# Mutating an antibody Fv against an alpha fucosidase A-like domain

Target, an alpha fucosidase A-like C-terminal domain-containing protein from Microbacteriaceae: MLLGSDDETLTVLPALPSVWARGAVTGLRARGGLVVDRLEWSPGRASLTVRRVPGAEWLVPADGTRLRTPRDAVPRVDGREVSGGLAIGTEPVRVDVEWRD

Starting Fv: VH: EVQLQESGPSLVKPSQTLSLTCSVTGDSVSNYVNSWIRKFPGNKLEYMGYISSSGRTDYHPSLKSRISITRDTSKNQYYLQLNSVTTEDTATYYCASGGPQVWGAGTTVTVSS VL: DIVLTQSPATLSVTPGDSVSLSCRASQSVSNSLHWYQQKSHESPRLLIKYVSYSLSGIPSRFSGSGSGTDFTLSINSVETEDFGMYFCQQDYNFLWTFGGGTKLEIK

Backbone model:
């Protein structure tokens, strides 16, 4: 599948079929009121825009949301690595991930 | 606070290669997505491409055959090379970092014989 | 390519007027639409990200609205320091594009 989630974790592209080398999906939902407005991928990279729906701010995990990524690649916001959980509020945040195939 | 400064020639002849340098201070070049953006006469902005913090590049399709963006982390710089320039490449060239949020001052390049 | 069309190309106003600048996308960009200001002889400055989220230090007279394909930057009571170029930009896909710009000038 393209997205997995639990209370504290968002898993990006956990089971991407090899024949889907590039693609995009919109409007994915995850636990805790998270919405991924867009997830786009191509060989060795993915980008997602994620936010929390209004009214779900109380569901923010204490240590933020941990992203699990292909090949355990460290996700980046504005080019900077996220070393722990990402605090995702109602303002969208764009997350970029790059890995080697 | 990261700061960017473009440098390079202000005049390039047609068919030559335009080479520009972006010098980064205040933080490491490898901490950012670093891009080149140009503004044509008439105020049109074109996103030319970027080099990511991991060194991956992606380019505007119209430029892909003649553009190269590289970096040198030891000098804290990244570079633009644009091959086979024409008068249509006359523009102000900006380096930029982030989404982009931080921009250099820009350098005007004229392509003329 | 996602084309962003800004209108009008030029907007001539007197300080104190309130104005709206339009950006229309050739396909939906959801909320991945951002606004930049560029004054004469300066580099572009990010004003608003994700349609309506102003960066720190941006005067409250600037606001953004819209979704999908139609977006608006509003400036309530234009001040003399606001004259210059305004650009929208999308990062919805990997090919980031800018609009053609609106020049805000003194009448």
């Amino acid at each position: 599948m393209l997205l997995g989630s639990d209370d504290e974790t968002l898993t990006v592209l956990p089971a991407l079929p090899s024949v889907w080398a590039r693609g995009a999906v919109t409007g994915l939902r995850a636990r805790g009121g998270l919405v991924v407005d867009r997830l786009e991928w191509s060989p060795g990279r993915a980008s997602l825009t994620v936010r929390r729906v209004p009214g779900a701010e109380w569901l923010v995990p204490a240590d933020g949301t941990r992203l699990r990524t292909p090949r355990d690649a460290v996700p980046r916001v504005d080019g900077r690595e996220v070393s722990g959980g990402l605090a995702i509020g109602t303002e969208p945040v764009r997350v970029d991930v790059e890995w080697r195939d | 606070e990261v700061q960017l400064q473009e440098s390079g020639p202000s005049l390039v002849k047609p068919s030559q290669t335009l080479s520009l340098t972006c010098s980064v201070t205040g933080d490491s070049v490898s901490n950012y997505v670093n891009s080149w953006i140009r503004k044509f006469p008439g105020n049109k902005l074109e996103y030319m491409g970027y080099i990511s913090s991991s060194g991956r590049t992606d380019y505007h399709p119209s430029l892909k055959s003649r553009i190269s963006i590289t970096r040198d982390t030891s000098k804290n710089q990244y570079y633009l090379q644009l091959n086979s320039v024409t008068t249509e490449d006359t523009a102000t060239y900006y380096c930029a970092s982030g989404g982009p949020q931080v921009w250099g001052a820009g350098t005007t390049v004229t392509v003329s014989s | 390519d996602i084309v962003l069309t800004q209108s009008p190309a030029t907007l001539s106003v007197t300080p104190g007027d309130s104005v709206s600048l339009s950006c229309r996308a050739s396909q939906s960009v959801s909320n991945s639409l951002h606004w930049y200001q560029q004054k004469s002889h300066e580099s572009p400055r990010l004003l608003i990200k994700y349609v309506s989220y102003s960066l720190s230090g941006i005067p409250s007279r600037f606001s953004g609205s819209g979704s999908g394909t139609d977006f608006t930057l509003s400036i309530n009571s234009v001040e003399t320091e606001d004259f210059g170029m305004y650009f929208c930009q999308q990062d919805y896909n990997f090919l980031w594009t800018f609009g053609g710009g609106t020049k805000l000038e003194i009448k």

The site combined strands, bearing D37, R38, E40, R45, R94 and E98, with loops bearing R76, R80 and T90 to P92. At the outset, heavy CDR-H1 faced target R80, and CDR-H2 faced R45, R76 and E98. The light chain covered the D37 to S47 region and T90 to R94.

All structures and effects here came from computational prediction, with no binding measured. Residues are numbered sequentially along each chain, and those not marked heavy or light belong to the target. Each mutant was compared with its parent, the best design up to that point.

Mutant 1. Heavy S53→E, in CDR-H2, had a strongly negative predicted effect. The serine had hydrogen-bonded to R76, and the mutant could not be placed reliably on the target. Glutamate might seem a natural partner for arginine, but it is longer than serine and may have been crowded, or repelled by nearby E81. The parent was retained.

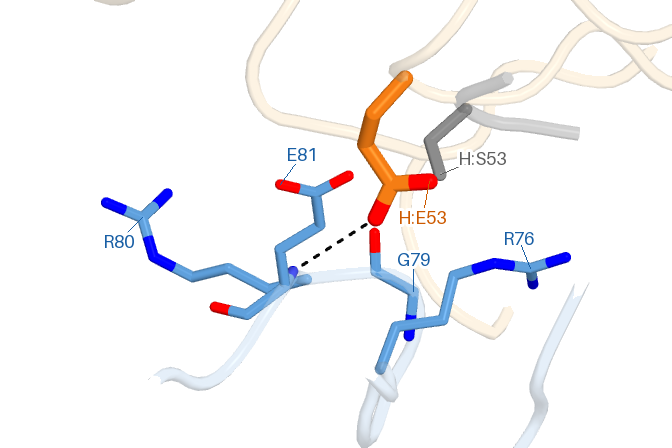
Heavy S53→E near R76, G79, R80 and E81, with the old side chain gray, the new one orange and target residues blue. Throughout, dashed lines are the polar contacts of just the one model drawn; some don't hold up in repeat predictions, and the text doesn't count them.

Mutant 2. With heavy S52→K/light Y50→L, in CDR-H2 and CDR-L2, computed binding went down sharply. Heavy S52 had hydrogen-bonded to E98, while light Y50 had rested against P92 and bonded to the R94 backbone. No dependable complex emerged. Lysine may have been too long, and leucine has no hydroxyl, but the two effects could not be separated. Neither mutation was kept.

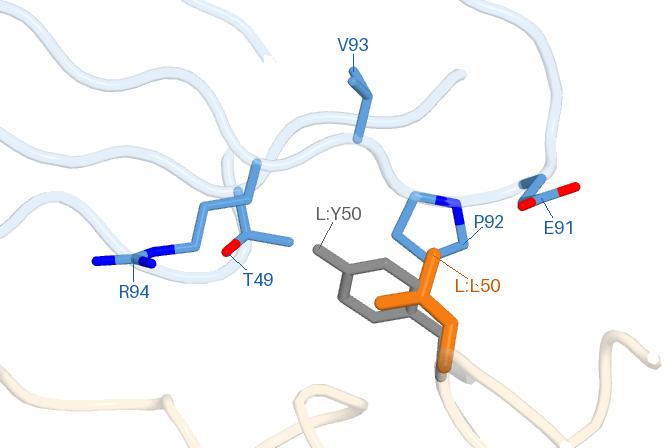
Light Y50→L laid onto the parent's pose, with target T49, E91, P92, V93 and R94.

Mutant 3. Light F94→Y, in CDR-L3, made a far poorer predicted binder and was dropped. The phenylalanine had nestled among E40, W41, R45, A46 and S47, with its backbone bonded to E40. With tyrosine, the binding geometry became uncertain. A ring so closely surrounded probably had neither room nor a partner for an added hydroxyl.

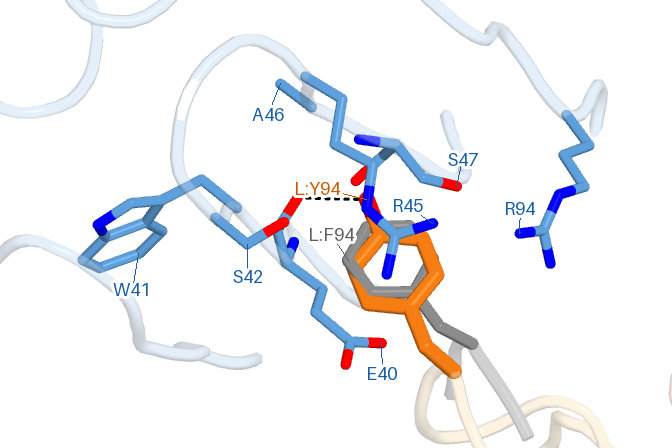
Light F94→Y among target E40, W41, S42, R45, A46 and S47.

Mutant 4. Heavy R56→K, in CDR-H2, scored below the parent. Despite lying near the like-charged R45, the arginine had pressed against both R45 and E98 and hydrogen-bonded to the P43 backbone. Lysine kept only the E98 contact. Arginine's flat guanidinium group can stack and donate hydrogen bonds in several directions, so charge alone was apparently not enough. Arginine stayed.

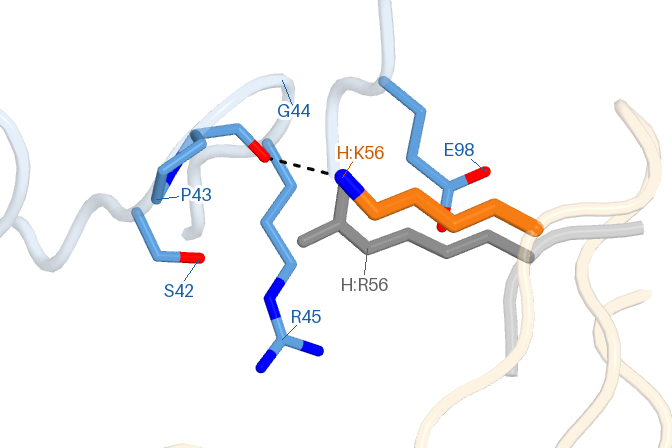
Heavy R56→K beside target P43, G44, R45 and E98.

Mutant 5. Predicted affinity was higher with heavy G99→Q, in CDR-H3. The glycine had made no lasting contact, whereas glutamine reached D78. Heavy N31 and heavy V33 also formed backbone-to-backbone hydrogen bonds with E81 and G79, respectively, and heavy V33 settled against R76. Light F94 lost its backbone bond to E40. The new side chain seems to have helped seat the heavy chain along this target loop, and the mutant became the parent.

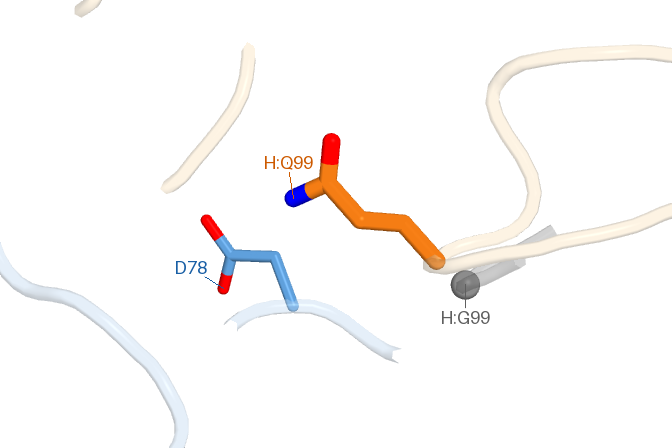
Heavy G99→Q next to target D78.

Mutant 6. Light Y50→T, in CDR-L2, scored far below the parent. By now the tyrosine lay against P92 and V93 and hydrogen-bonded to both D78 and the R94 backbone. Threonine left no trustworthy placement of the Fv. It retains a hydroxyl but presumably lacked the reach and broad surface needed to span these residues. The mutation was discarded.

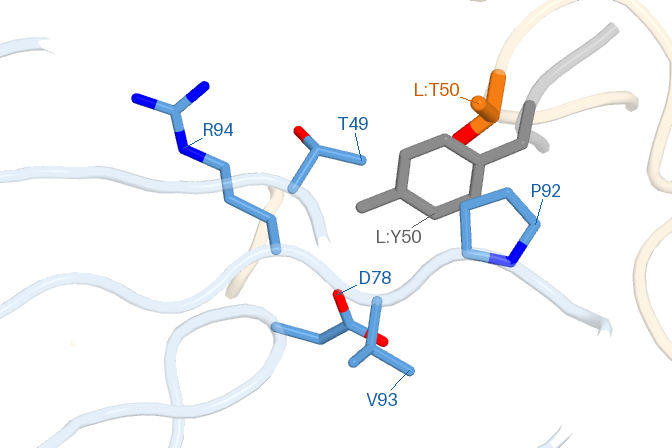
Light Y50→T with target T49, D78, P92, V93 and R94.

Mutant 7. Light N31→I, in CDR-L1, gave a better predicted binder. Asparagine had hydrogen-bonded to D37. Isoleucine gave up that bond but fitted against both D37 and P92. An exposed hydrogen bond often contributes little because water competes for it, and covering the nonpolar proline ring was probably worth more. This mutation joined heavy G99→Q in the parent.

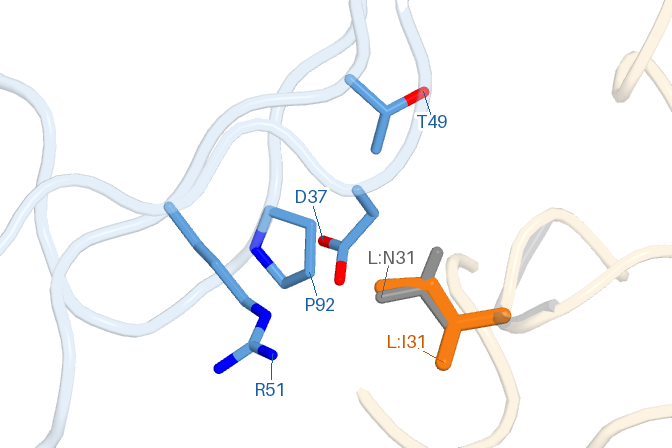
Light N31→I near target D37, T49, R51 and P92.

Mutant 8. Computed binding went down with light W96→R, in CDR-L3. Tryptophan had lain against R94, an arrangement that can pair an aromatic face with a cation. Its replacement set one positive charge beside another, a likely cause of the decline. Heavy S53 gained contact with R76 and light N93 bonded to R38, but heavy N31 and heavy V33 lost their hold on R76, G79 and E81. Tryptophan was retained.

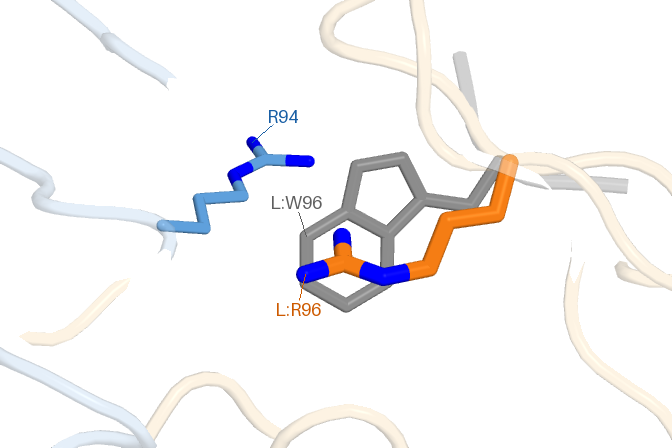
Light W96→R opposite target R94.

Mutant 9. The predicted effect of light Y53→L, in CDR-L2, was negative. Tyrosine had covered E91 and P92 and hydrogen-bonded to the T90 backbone, while leucine touched only E91. The salt bridge from light K49 to E91 also disappeared, as did the contacts of heavy Q99 with D78. The ring and hydroxyl may therefore have steadied more than their immediate surroundings. The parent stood.

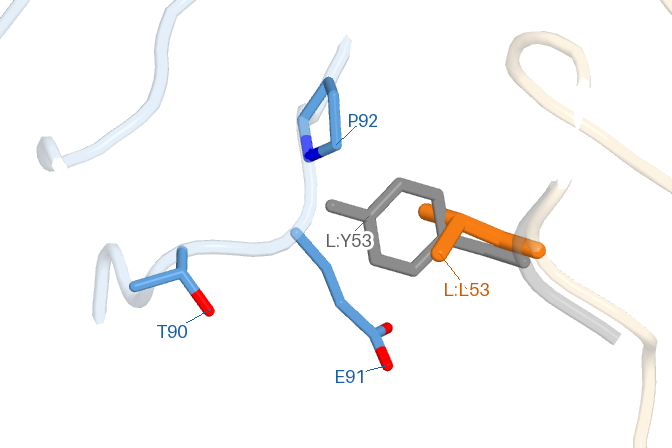
Light Y53→L against target T90, E91 and P92.

Mutant 10. Heavy N31→K/light Y92→S, in CDR-H1 and CDR-L3, scored above the parent. Heavy K31 preserved the backbone bond to E81, although it brought a positive charge near R80. Light S92 preserved the backbone bond to R38 but gave up the tyrosine's side-chain bond and packing there. Elsewhere, heavy S53 bonded to R76 and light I31 reached T49, while heavy Y50 lost a bond to R45 and heavy R56 lost one to the G44 backbone. These contacts did not clearly explain the gain, and neither mutation could be credited alone. Both were carried forward.

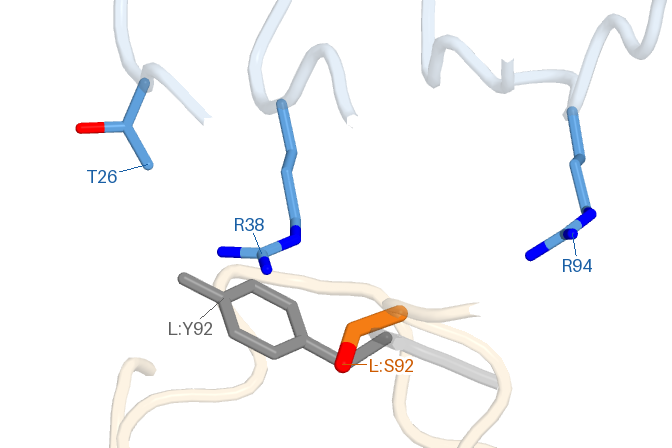
Light Y92→S near target T26, R38 and R94.

Mutant 11. With light S92→W, in CDR-L3, predicted affinity was lower. Tryptophan kept the backbone bond to R38 and added contact with T26 and R38, and light D91 moved against R94. However, light F94 drew away from W41 and A46. The bulky ring may have gained its contacts at the expense of a more valuable neighbor, and serine stayed.

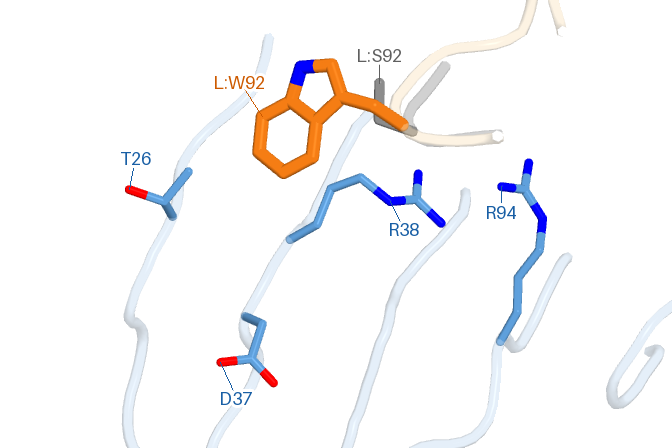
Light S92→W with target T26, D37, R38 and R94.

Mutant 12. Heavy G55→D, in CDR-H2, left computed binding essentially unchanged. Neither residue made a persistent contact with the target, so the added carboxylate apparently found no partner despite the many arginines in the site. The mutation was not adopted.

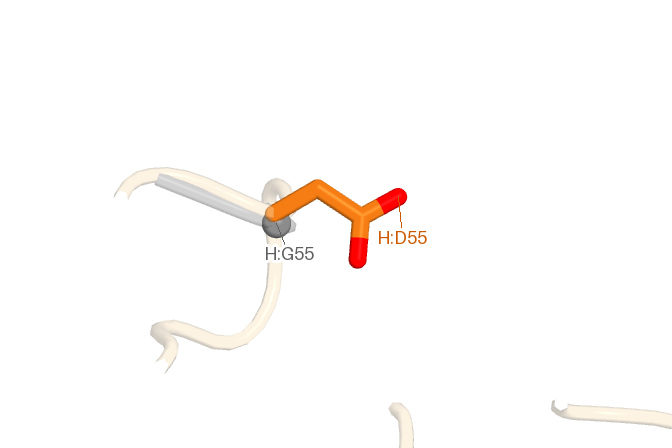
Heavy G55→D, with no target residue close enough to be drawn.

Mutant 13. Heavy V33→N, in CDR-H1, was a poorer predicted binder than the parent. Like valine, asparagine lay against R76 and G79 and kept the backbone bond to G79. It added a hydrogen bond to R76, while heavy R56 regained its bond to the G44 backbone and light D91 contacted R94. The contacts alone did not account for the decline, though stripping water from a polar amide may have cost more than the new bond repaid. Valine was kept.

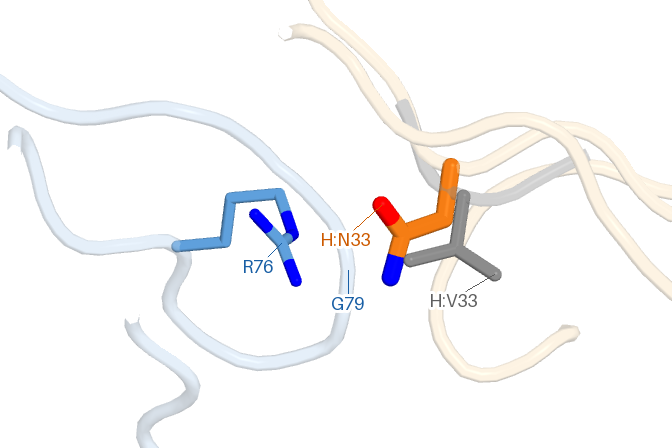
Heavy V33→N beside target R76 and G79.

Mutant 14. For heavy K31→R/light Y50→R, in CDR-H1 and CDR-L2, the predicted effect was strongly negative. Heavy R31 kept the backbone bond to E81 and came into contact with the like-charged R80. Light R50 formed a salt bridge with D78, bonded to the P92 backbone and still touched P92 and V93, but lacked the tyrosine's T49 contact and R94 backbone bond. Light D91 gained a salt bridge with R94, while light W96 lost contact with R94 and light F94 with S47. Removal of the tyrosine was a plausible cause, given mutant 6, but heavy R31 may have contributed. Both mutations were rejected.

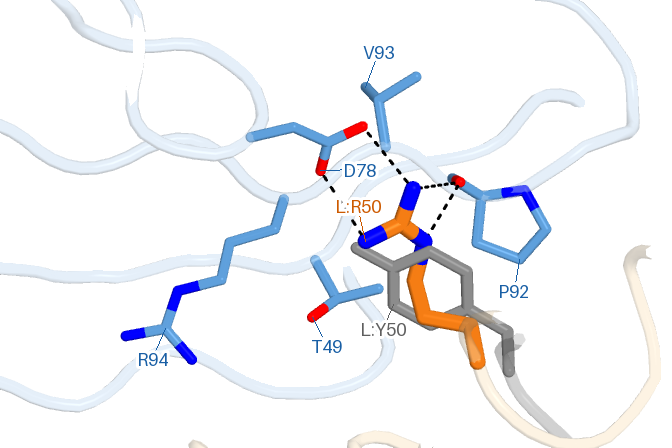
Light Y50→R among target T49, D78, P92, V93 and R94.

Mutant 15. Heavy G98→R, in CDR-H3, scored below the parent and was set aside. Like glycine, arginine only grazed D78 and G79, forming no salt bridge. Heavy Y50 bonded to R45 and light D91 paired with R94, but heavy Y32 lost its bond to R80 and heavy V33 its packing against G79. The large side chain probably disturbed the fit of CDR-H1 on the target loop.

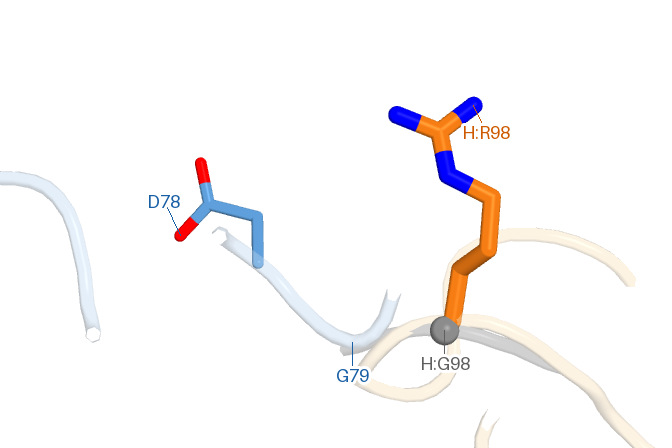
Heavy G98→R near target D78 and G79.

The best design was mutant 10, which carried heavy N31→K/heavy G99→Q/light N31→I/light Y92→S. It was a far better predicted binder than the starting Fv, and its interface was modelled with confidence.

Final Fv: VH: EVQLQESGPSLVKPSQTLSLTCSVTGDSVSKYVNSWIRKFPGNKLEYMGYISSSGRTDYHPSLKSRISITRDTSKNQYYLQLNSVTTEDTATYYCASGQPQVWGAGTTVTVSS VL: DIVLTQSPATLSVTPGDSVSLSCRASQSVSISLHWYQQKSHESPRLLIKYVSYSLSGIPSRFSGSGSGTDFTLSINSVETEDFGMYFCQQDSNFLWTFGGGTKLEIK

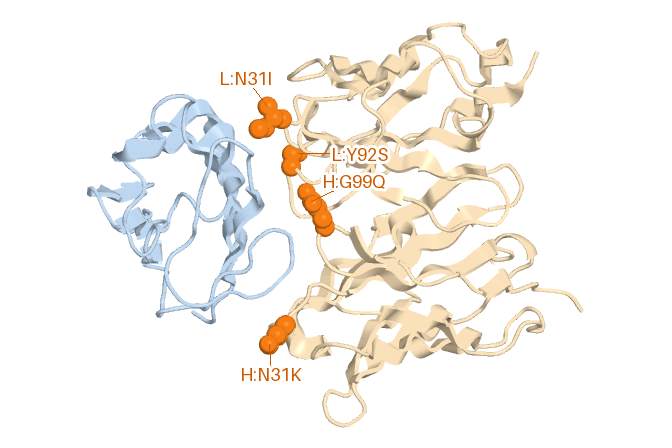
The final complex, with the target pale blue, the Fv pale orange and side chains that differ from the start shown as orange spheres.

On the light chain, the predictions favored specific aromatic side chains: Y50 spanning target D78 and P92 to R94, Y53 over T90 to P92, F94 in the patch from E40 to S47, and W96 against R94. They also favored nonpolar isoleucine at light 31, beside P92, and serine over tryptophan at light 92.

On the heavy chain, they favored Q99 against target D78, nonpolar V33 against R76 and G79, small residues at 53 and 98, and arginine rather than lysine at 56. Backbone bonds from heavy 31 and 33 held the target loop. Heavy D27 and Y32 engaged R80, heavy S52 and S54 engaged E98, and heavy D58 paired with R45, although none of these side chains was tested alone.

The changes to avoid, according to the predictions, were replacing the light-chain aromatics at 50, 53, 94 and 96, setting a positive charge against target R94, and introducing long charged side chains at heavy 53 or 98. Even on this highly charged surface, preserving a close fit appeared to matter more than adding a hydrogen bond or an opposite charge.